Swapping side chains on a nanobody against a cyclophilin-like protein

The target was the cyclophilin TM1367-like domain-containing protein from Thermofilum.

Target sequence: MRSESPTGMRAARDEALLYVEYKGSKLAVARIRREVIPFNFDELVKIRSTITRVSKRGGLLLFQVPASLRHEHSLYRSFQPGDVLVAYQLGCLAILTEPLVPEGIELFKAGEVVEGFENLSRLQPGDTVKLRVATGEAVE

Starting nanobody, numbered sequentially along its chain: QVQLQESGGGLVQAGGSLRLSCAASGNSISNYNMGWYRQAPGKEREFVAGINNGITNYADSVKGRFTISRDNAKNTVYLQMNSLKPEDTAVYYCAAVDLEDIKFYWGQGTQVTVSS

Computed backbone of the complex, before any changes:
Amino acid sequence: MRSESPTGMRAARDEALLYVEYKGSKLAVARIRREVIPFNFDELVKIRSTITRVSKRGGLLLFQVPASLRHEHSLYRSFQPGDVLVAYQLGCLAILTEPLVPEGIELFKAGEVVEGFENLSRLQPGDTVKLRVATGEAVE
Amino acid sequence: QVQLQESGGGLVQAGGSLRLSCAASGNSISNYNMGWYRQAPGKEREFVAGINNGITNYADSVKGRFTISRDNAKNTVYLQMNSLKPEDTAVYYCAAVDLEDIKFYWGQGTQVTVSS
Repeated sequence: MRSESPTGMRAARDEALLYVEYKGSKLAVARIRREVIPFNFDELVKIRSTITRVSKRGGLLLFQVPASLRHEHSLYRSFQPGDVLVAYQLGCLAILTEPLVPEGIELFKAGEVVEGFENLSRLQPGDTVKLRVATGEAVE
Repeated sequence: QVQLQESGGGLVQAGGSLRLSCAASGNSISNYNMGWYRQAPGKEREFVAGINNGITNYADSVKGRFTISRDNAKNTVYLQMNSLKPEDTAVYYCAAVDLEDIKFYWGQGTQVTVSS
């Protein structure tokens, strides 16, 4: 049987895992999917790893990423805690941690946190995290 | 608090080019995600281009024709607009977005008019 460790989880080529690492430890893991963000998925995978500072507005934690993000055509407009979002105008990925979605930022759902959501409350504005984006060699 | 002043707008024929400038004062643009937005009469303000930590992104309607850049030493952001079309006619606004609390600061705008 597979190990209990989440490090053994592998995403398909149309999925990626986003690891949020804080002070050298895995804080949370999220899943993003090509079918949800077809215009941004490949650019996010190309990041591989980046160090970024946390920003916060309302219930959003925001992470500037070194990717040229684009508008998605999704009509999905209802967000809830645990959602991973693209804020393309700001060049950020975001995670909604509280049900307070700020106005004035155009958001597109990219996926959801699958592990460690409760740990994200440890992050404060100005904290530094490492983001890692990994795809697996998944059996199709 | 950062203040922004756009310049370089005007009347230009379709197919022509313009270069917009956004001079910032009161704070360094290196502390902000910088961008250009535009608003045509009767329409909502729409995103045009952004430059965030050296990474650029563009609205689909301008990609390949417009180029955003910045010069931190001059505390200035630019929008080079090539192959202009009548549908590019709008008031163009510079925006600075505070990296800490995602608060927007806007310039006064500069009119760009593209004639046929």

Every structure and outcome here was computed, and none was tested at the bench.

1. The first mutant changed the nanobody's asparagine 57 to aspartate, in CDR2, where it had brushed the target's Ser68, Leu69, Tyr88 and Gly91. The calculation disfavored it, so the starting design remained the current lead. No reliable pose emerged; perhaps a negative charge was poorly accommodated among these uncharged neighbors.

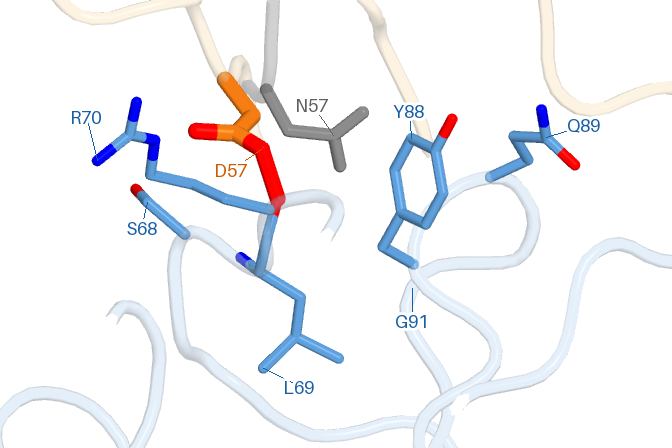
Asparagine 57 to aspartate, with the old side chain gray, the new one orange, and target residues including Ser68, Leu69 and Tyr88 blue. Only one of the repeated predictions is pictured each time, with dashes for its possible hydrogen bonds; only those that persist from model to model count as bonds in the text.

2. Next came two CDR3 swaps, valine 97 to threonine and isoleucine 102 to valine. Both old residues lay against target Leu90, and Ile102 also touched target Arg57, Leu62 and Ile105 while hydrogen-bonding to Arg57 through its backbone. The modelled interface deteriorated. The pose was uncertain, and either swap might have cost useful nonpolar contact.

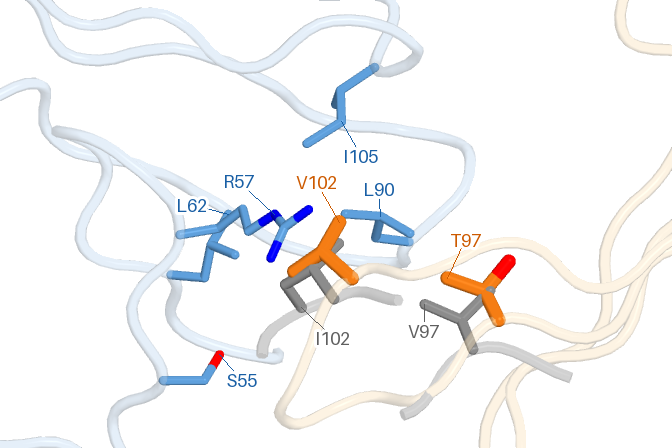
Valine 97 to threonine and isoleucine 102 to valine, with target Arg57, Leu62 and Leu90.

3. In that same niche beside target Arg57 and Leu62, this mutant changed isoleucine 102 to leucine. The calculation had no real preference, and the current lead stayed. Similar size and greasiness may explain the tie, though there was no dependable pose to inspect.

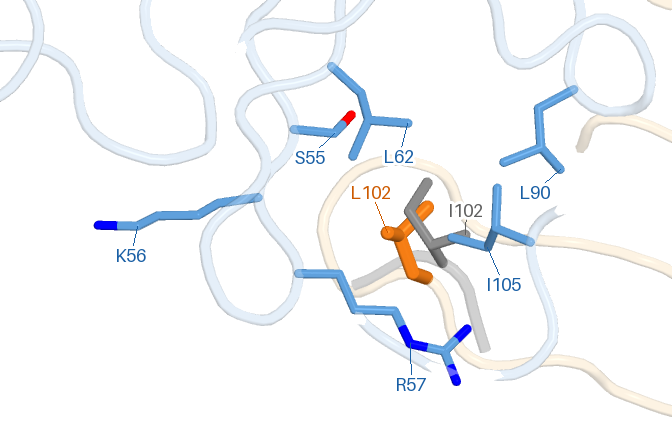
Isoleucine 102 to leucine, among target Arg57, Leu62, Leu90 and Ile105.

4. Back in CDR2, the swap was asparagine 57 to histidine, at the light contact with target Ser68 and Tyr88. It was disfavored. The ring may have fitted awkwardly, but its placement could not be trusted.

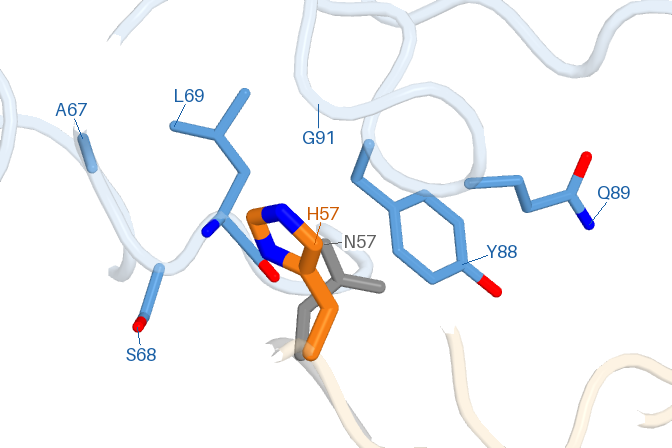
Asparagine 57 to histidine, overlaid on the earlier pose beside target Ser68, Leu69 and Tyr88.

5. This mutant combined asparagine 57 to leucine, near target Tyr88, with isoleucine 102 to aspartate, against target Arg57, Leu62, Leu90 and Ile105. Together they made the modelled interface deteriorate, with no clear pose. A carboxylate among mostly nonpolar neighbors was a plausible cost, as was losing the asparagine's polar amide.

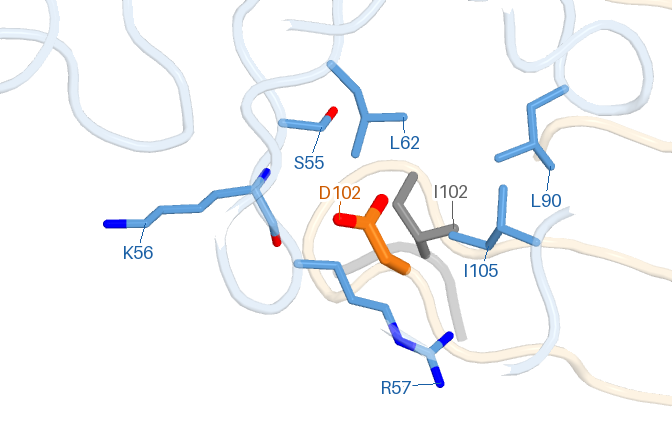
Isoleucine 102 to aspartate, overlaid on the earlier pose beside target Arg57, Leu62 and Leu90.

6. Changing leucine 99 to asparagine altered a CDR3 residue whose backbone hydrogen-bonded to target Ser55. The calculation disfavored the mutant and left its placement unsettled. Since asparagine offers the same backbone groups, the side chain's nonpolar character probably mattered.

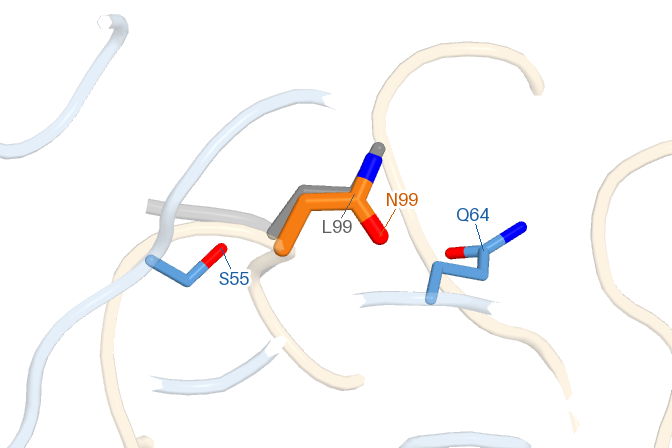
Leucine 99 to asparagine, overlaid on the earlier pose beside target Ser55 and Gln64.

7. Also in CDR3 came glutamate 100 to lysine and phenylalanine 104 to asparagine. Glu100 had grazed target Lys56 and Pro125, and Phe104 target Leu90 and Gly104. The modelled interface deteriorated. Without a credible pose, repulsion from target Lys56 and loss of the aromatic ring both remained possible causes.

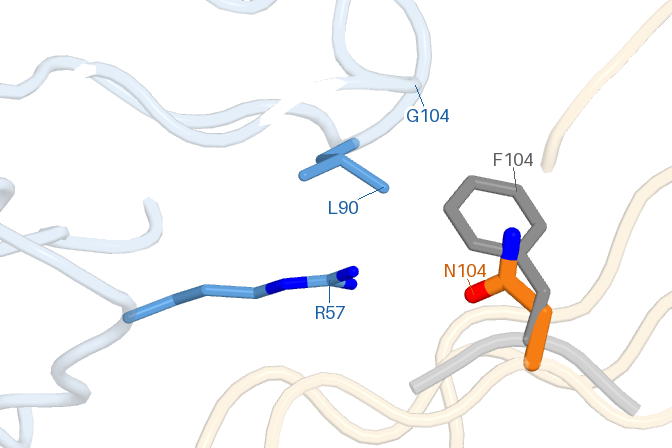
Phenylalanine 104 to asparagine, overlaid on the earlier pose beside target Arg57, Leu90 and Gly104.

8. Here isoleucine 102 to valine appeared alone, at the contact with target Arg57, Leu62, Leu90 and Ile105. Favored by the calculation, it became the current lead. Val102 kept the backbone hydrogen bond to Arg57 and rested against just Arg57 and Leu62, so a compact nonpolar residue may have let the loop settle better. In hindsight, this implicated the nanobody's Thr97 in the second mutant, perhaps because it brought a hydroxyl toward target Leu90.

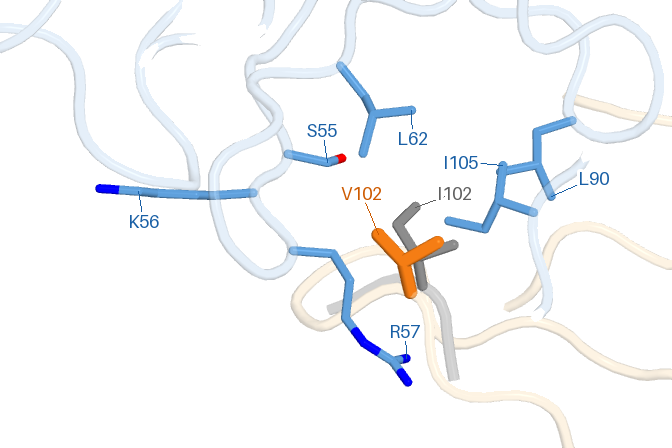
Isoleucine 102 to valine, among target Arg57, Leu62, Leu90 and Ile105.

9. The following swap was valine 102 to proline, where the nanobody's backbone bonded to target Arg57. The modelled interface deteriorated sharply. No convincing pose was found, but proline lacks a backbone NH and restricts the chain's shape, either of which could have disrupted that bond.

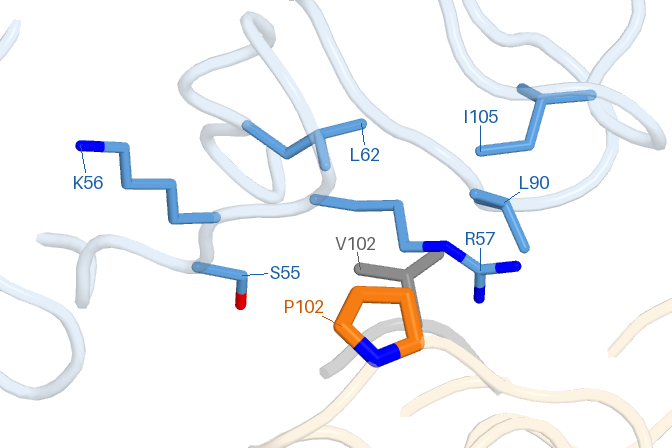
Valine 102 to proline, overlaid on the earlier pose beside target Lys56, Arg57 and Leu62.

10. Then came glutamate 100 to isoleucine, replacing a residue in faint contact with target Lys56 and Pro125. The modelled interface improved greatly, and this mutant took over as the current lead. Ile100 made a backbone-to-backbone hydrogen bond with Lys56, while the nanobody's Ile55 gained packing against target Ser68. Beta-branched residues favor an extended backbone, which may have aligned CDR3 with the target strand running from Ser55 to Arg57.

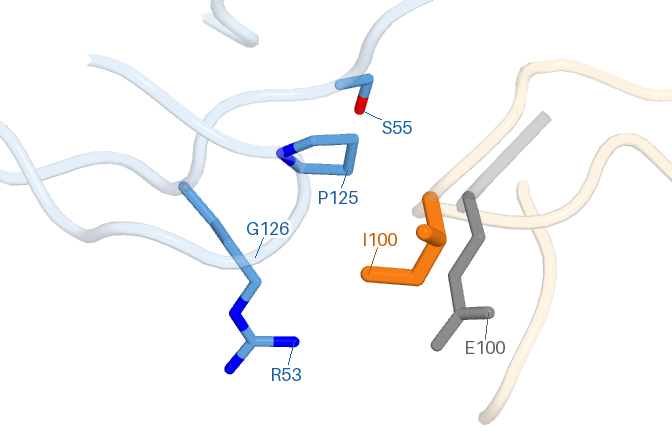
Glutamate 100 to isoleucine, with target Arg53, Ser55, Pro125 and Gly126.

11. Next door, the swap was aspartate 101 to isoleucine, where the old side chain had skimmed target Lys56 and Arg57. The calculation strongly disfavored it. Ile101 only grazed Lys56, and the nanobody's Asn52 lost its backbone hydrogen bond to target Gln64. Another branched residue may have shifted the loop, though these contacts hardly explained so large a setback.

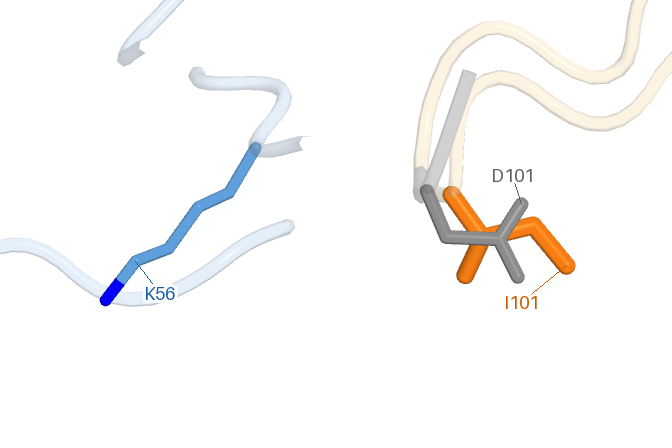
Aspartate 101 to isoleucine, beside target Lys56.

12. This mutant paired leucine 99 to alanine with phenylalanine 104 to threonine. Leu99's backbone had bonded to target Ser55, while Phe104 lightly met target Arg57, Leu90, Gly104 and Ile105. The modelled interface deteriorated badly, and the pose was unresolved. Removing nonpolar bulk may have left CDR3 unsupported, but neither swap could be singled out.

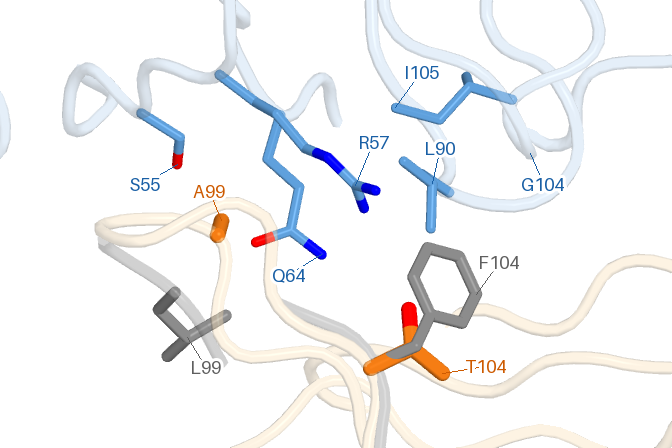
Leucine 99 to alanine and phenylalanine 104 to threonine, overlaid on the earlier pose beside target Ser55, Arg57 and Leu90.

13. Asparagine 57 to tryptophan arrived with valine 102 to glutamine. In the current lead, Asn57 hydrogen-bonded to the backbone of target Leu69, and Val102 held target Arg57. The pair was disfavored. Trp57 spread over target Ser68, Tyr88, Leu90 and Gly91 and bonded to the backbones of Tyr88 and Gln89. Gln102 bonded to target Ser55 but lacked the backbone bond to Arg57. Although the nanobody's Ile100 gained packing, its Asn52 lost bonds to target Gln64 and Leu90, and its Ile55 left target Ser68. The new contacts apparently came at the expense of more useful ones.

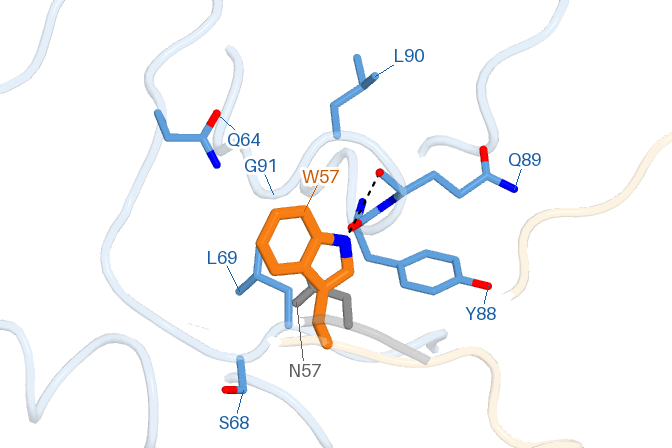
Asparagine 57 to tryptophan, with target Ser68, Tyr88, Gln89 and Leu90.

14. The next pair was serine 30 to threonine, in CDR1, and aspartate 101 to tyrosine. Ser30 had no lasting target contact, and Asp101 brushed target Lys56 and Arg57. The modelled interface improved, and both swaps entered the current lead. Tyr101 leaned on target Pro125, the nanobody's Ile100 reached target Arg53 and Pro125, and its Asn52 traded bonds involving backbone for a different bond to target Gln64. Aromatic rings pack well against proline, which may be what isoleucine at 101 had lacked. Thr30 made no steady contact, but an indirect contribution could not be excluded.

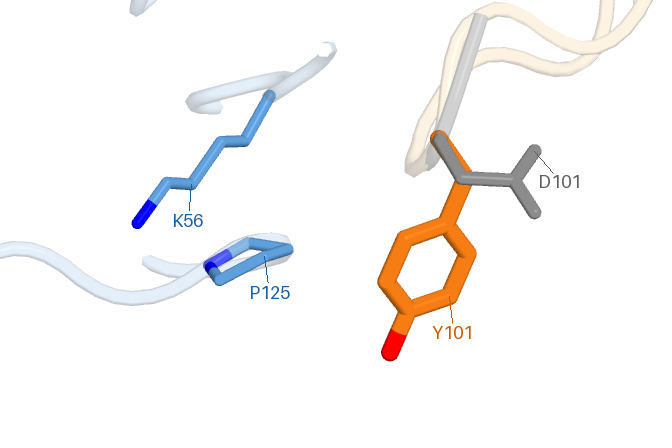
Aspartate 101 to tyrosine, with target Lys56 and Pro125.

15. Valine 102 to glutamine then came alone, at the contact with target Arg57. The calculation disfavored it. Gln102 kept the backbone bond, added a hydrogen bond to target Ser55, and touched Ser55, Arg57 and Leu90. The nanobody's Phe104 gained packing too, but its Val97 left target Leu90 and its Leu99 lost the bond to Ser55. The longer, polar side chain seemingly competed for its neighbors' partners.

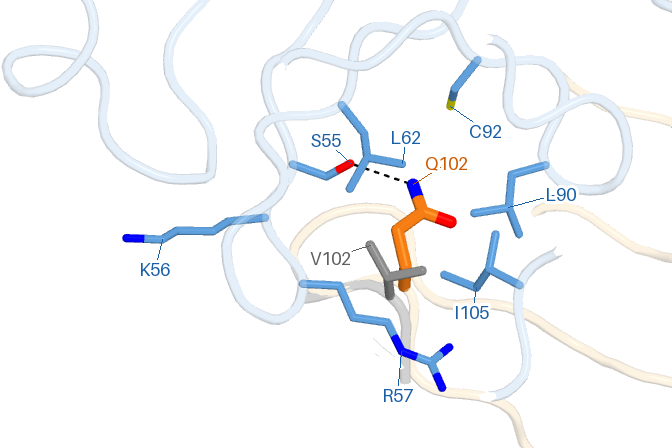
Valine 102 to glutamine, with target Ser55, Arg57 and Leu90.

16. Tyrosine 58 to arginine, in CDR2, accompanied leucine 99 to methionine. Tyr58 had grazed target Tyr88, and Leu99's backbone bonded to target Ser55. The calculation favored this mutant, making it the current lead. Arg58 found no steady partner, while Met99 kept the bond and reached target Leu90. The nanobody's Asn52 also met Leu90 and exchanged its bond to target Gln64 for one to the Gln89 backbone. Its Asn57 gained a bond to the backbone of target Tyr88, and its Ile100 left target Arg53. Methionine's flexible, nonpolar reach may have helped, although the swaps were never separated.

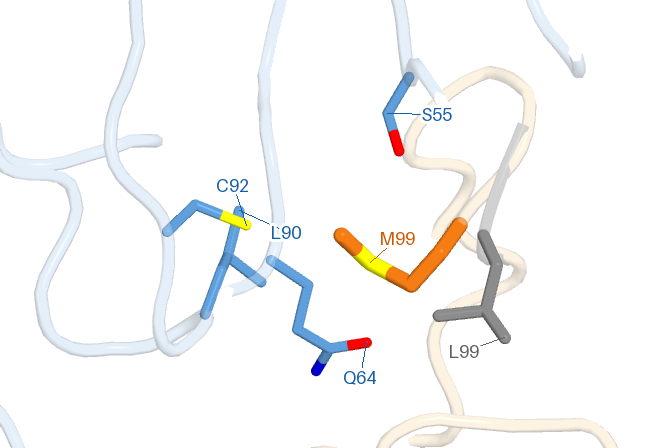
Leucine 99 to methionine, with target Ser55, Gln64, Leu90 and Cys92.

17. Within CDR2 came asparagine 53 to leucine and isoleucine 55 to aspartate. Asn53 had rested against target Gln64, and Ile55 against target Pro66, Ala67 and Ser68. The modelled interface deteriorated severely, leaving no trustworthy pose. A charge against that largely nonpolar loop was a likely cost, but the leucine could also have contributed.

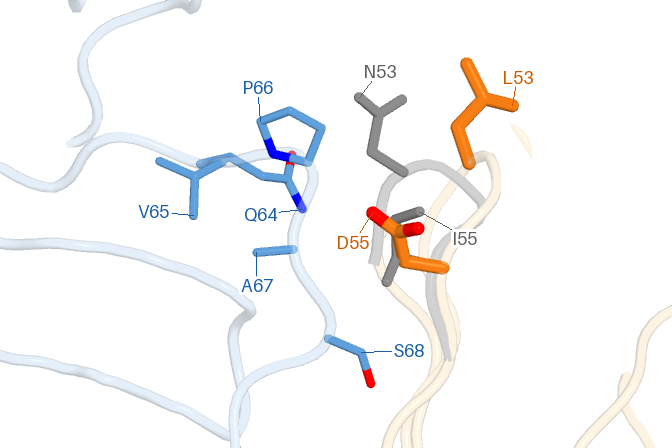
Asparagine 53 to leucine and isoleucine 55 to aspartate, overlaid on the earlier pose beside target Gln64, Pro66, Ala67 and Ser68.

The best design overall was the sixteenth mutant, carrying Thr30, Arg58, Met99, Ile100, Tyr101 and Val102. The calculation strongly favored it over the start and modelled its interface with confidence.

Final sequence: QVQLQESGGGLVQAGGSLRLSCAASGNSITNYNMGWYRQAPGKEREFVAGINNGITNRADSVKGRFTISRDNAKNTVYLQMNSLKPEDTAVYYCAAVDMIYVKFYWGQGTQVTVSS

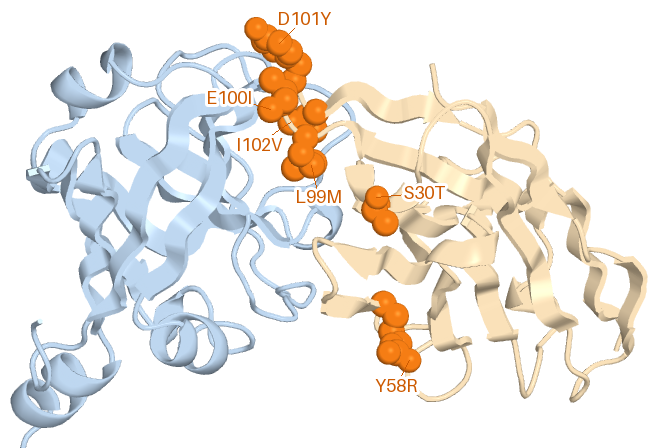
The final complex, with the target pale blue, the nanobody pale orange, and side chains differing from the start as orange spheres.

So what did this target want? The predictions favored a CDR3 whose backbone, at positions 99, 100 and 102, hydrogen-bonded along the target's Ser55 to Arg57 strand. The preferred side chains were long and nonpolar at 99, branched and nonpolar at 100, aromatic at 101, and compact and nonpolar at 102, though methionine and tyrosine were favored only alongside other swaps. The nanobody's Val97 and Met99 covered target Leu90, and its Ile100 and Tyr101 covered target Pro125.

Around these, the nanobody's Ile55 lay on the target's Pro66 loop, and its Phe47 on target Tyr88 and Gln89. Its Asn33, Asn52, Asn57 and Thr56 backbone supplied hydrogen bonds, and its Asp60 formed a salt bridge with target Arg70; most of these supporting positions were never varied.

The predictions argued against giving the nanobody aspartate or histidine at 57, asparagine at 99, isoleucine at 101, or proline or glutamine at 102. Less directly, paired swaps warned against polarity at 97, charge at 55 and shrinking 104. Extra contacts were not enough on their own: the favored designs all preserved CDR3's backbone bonds to the target strand.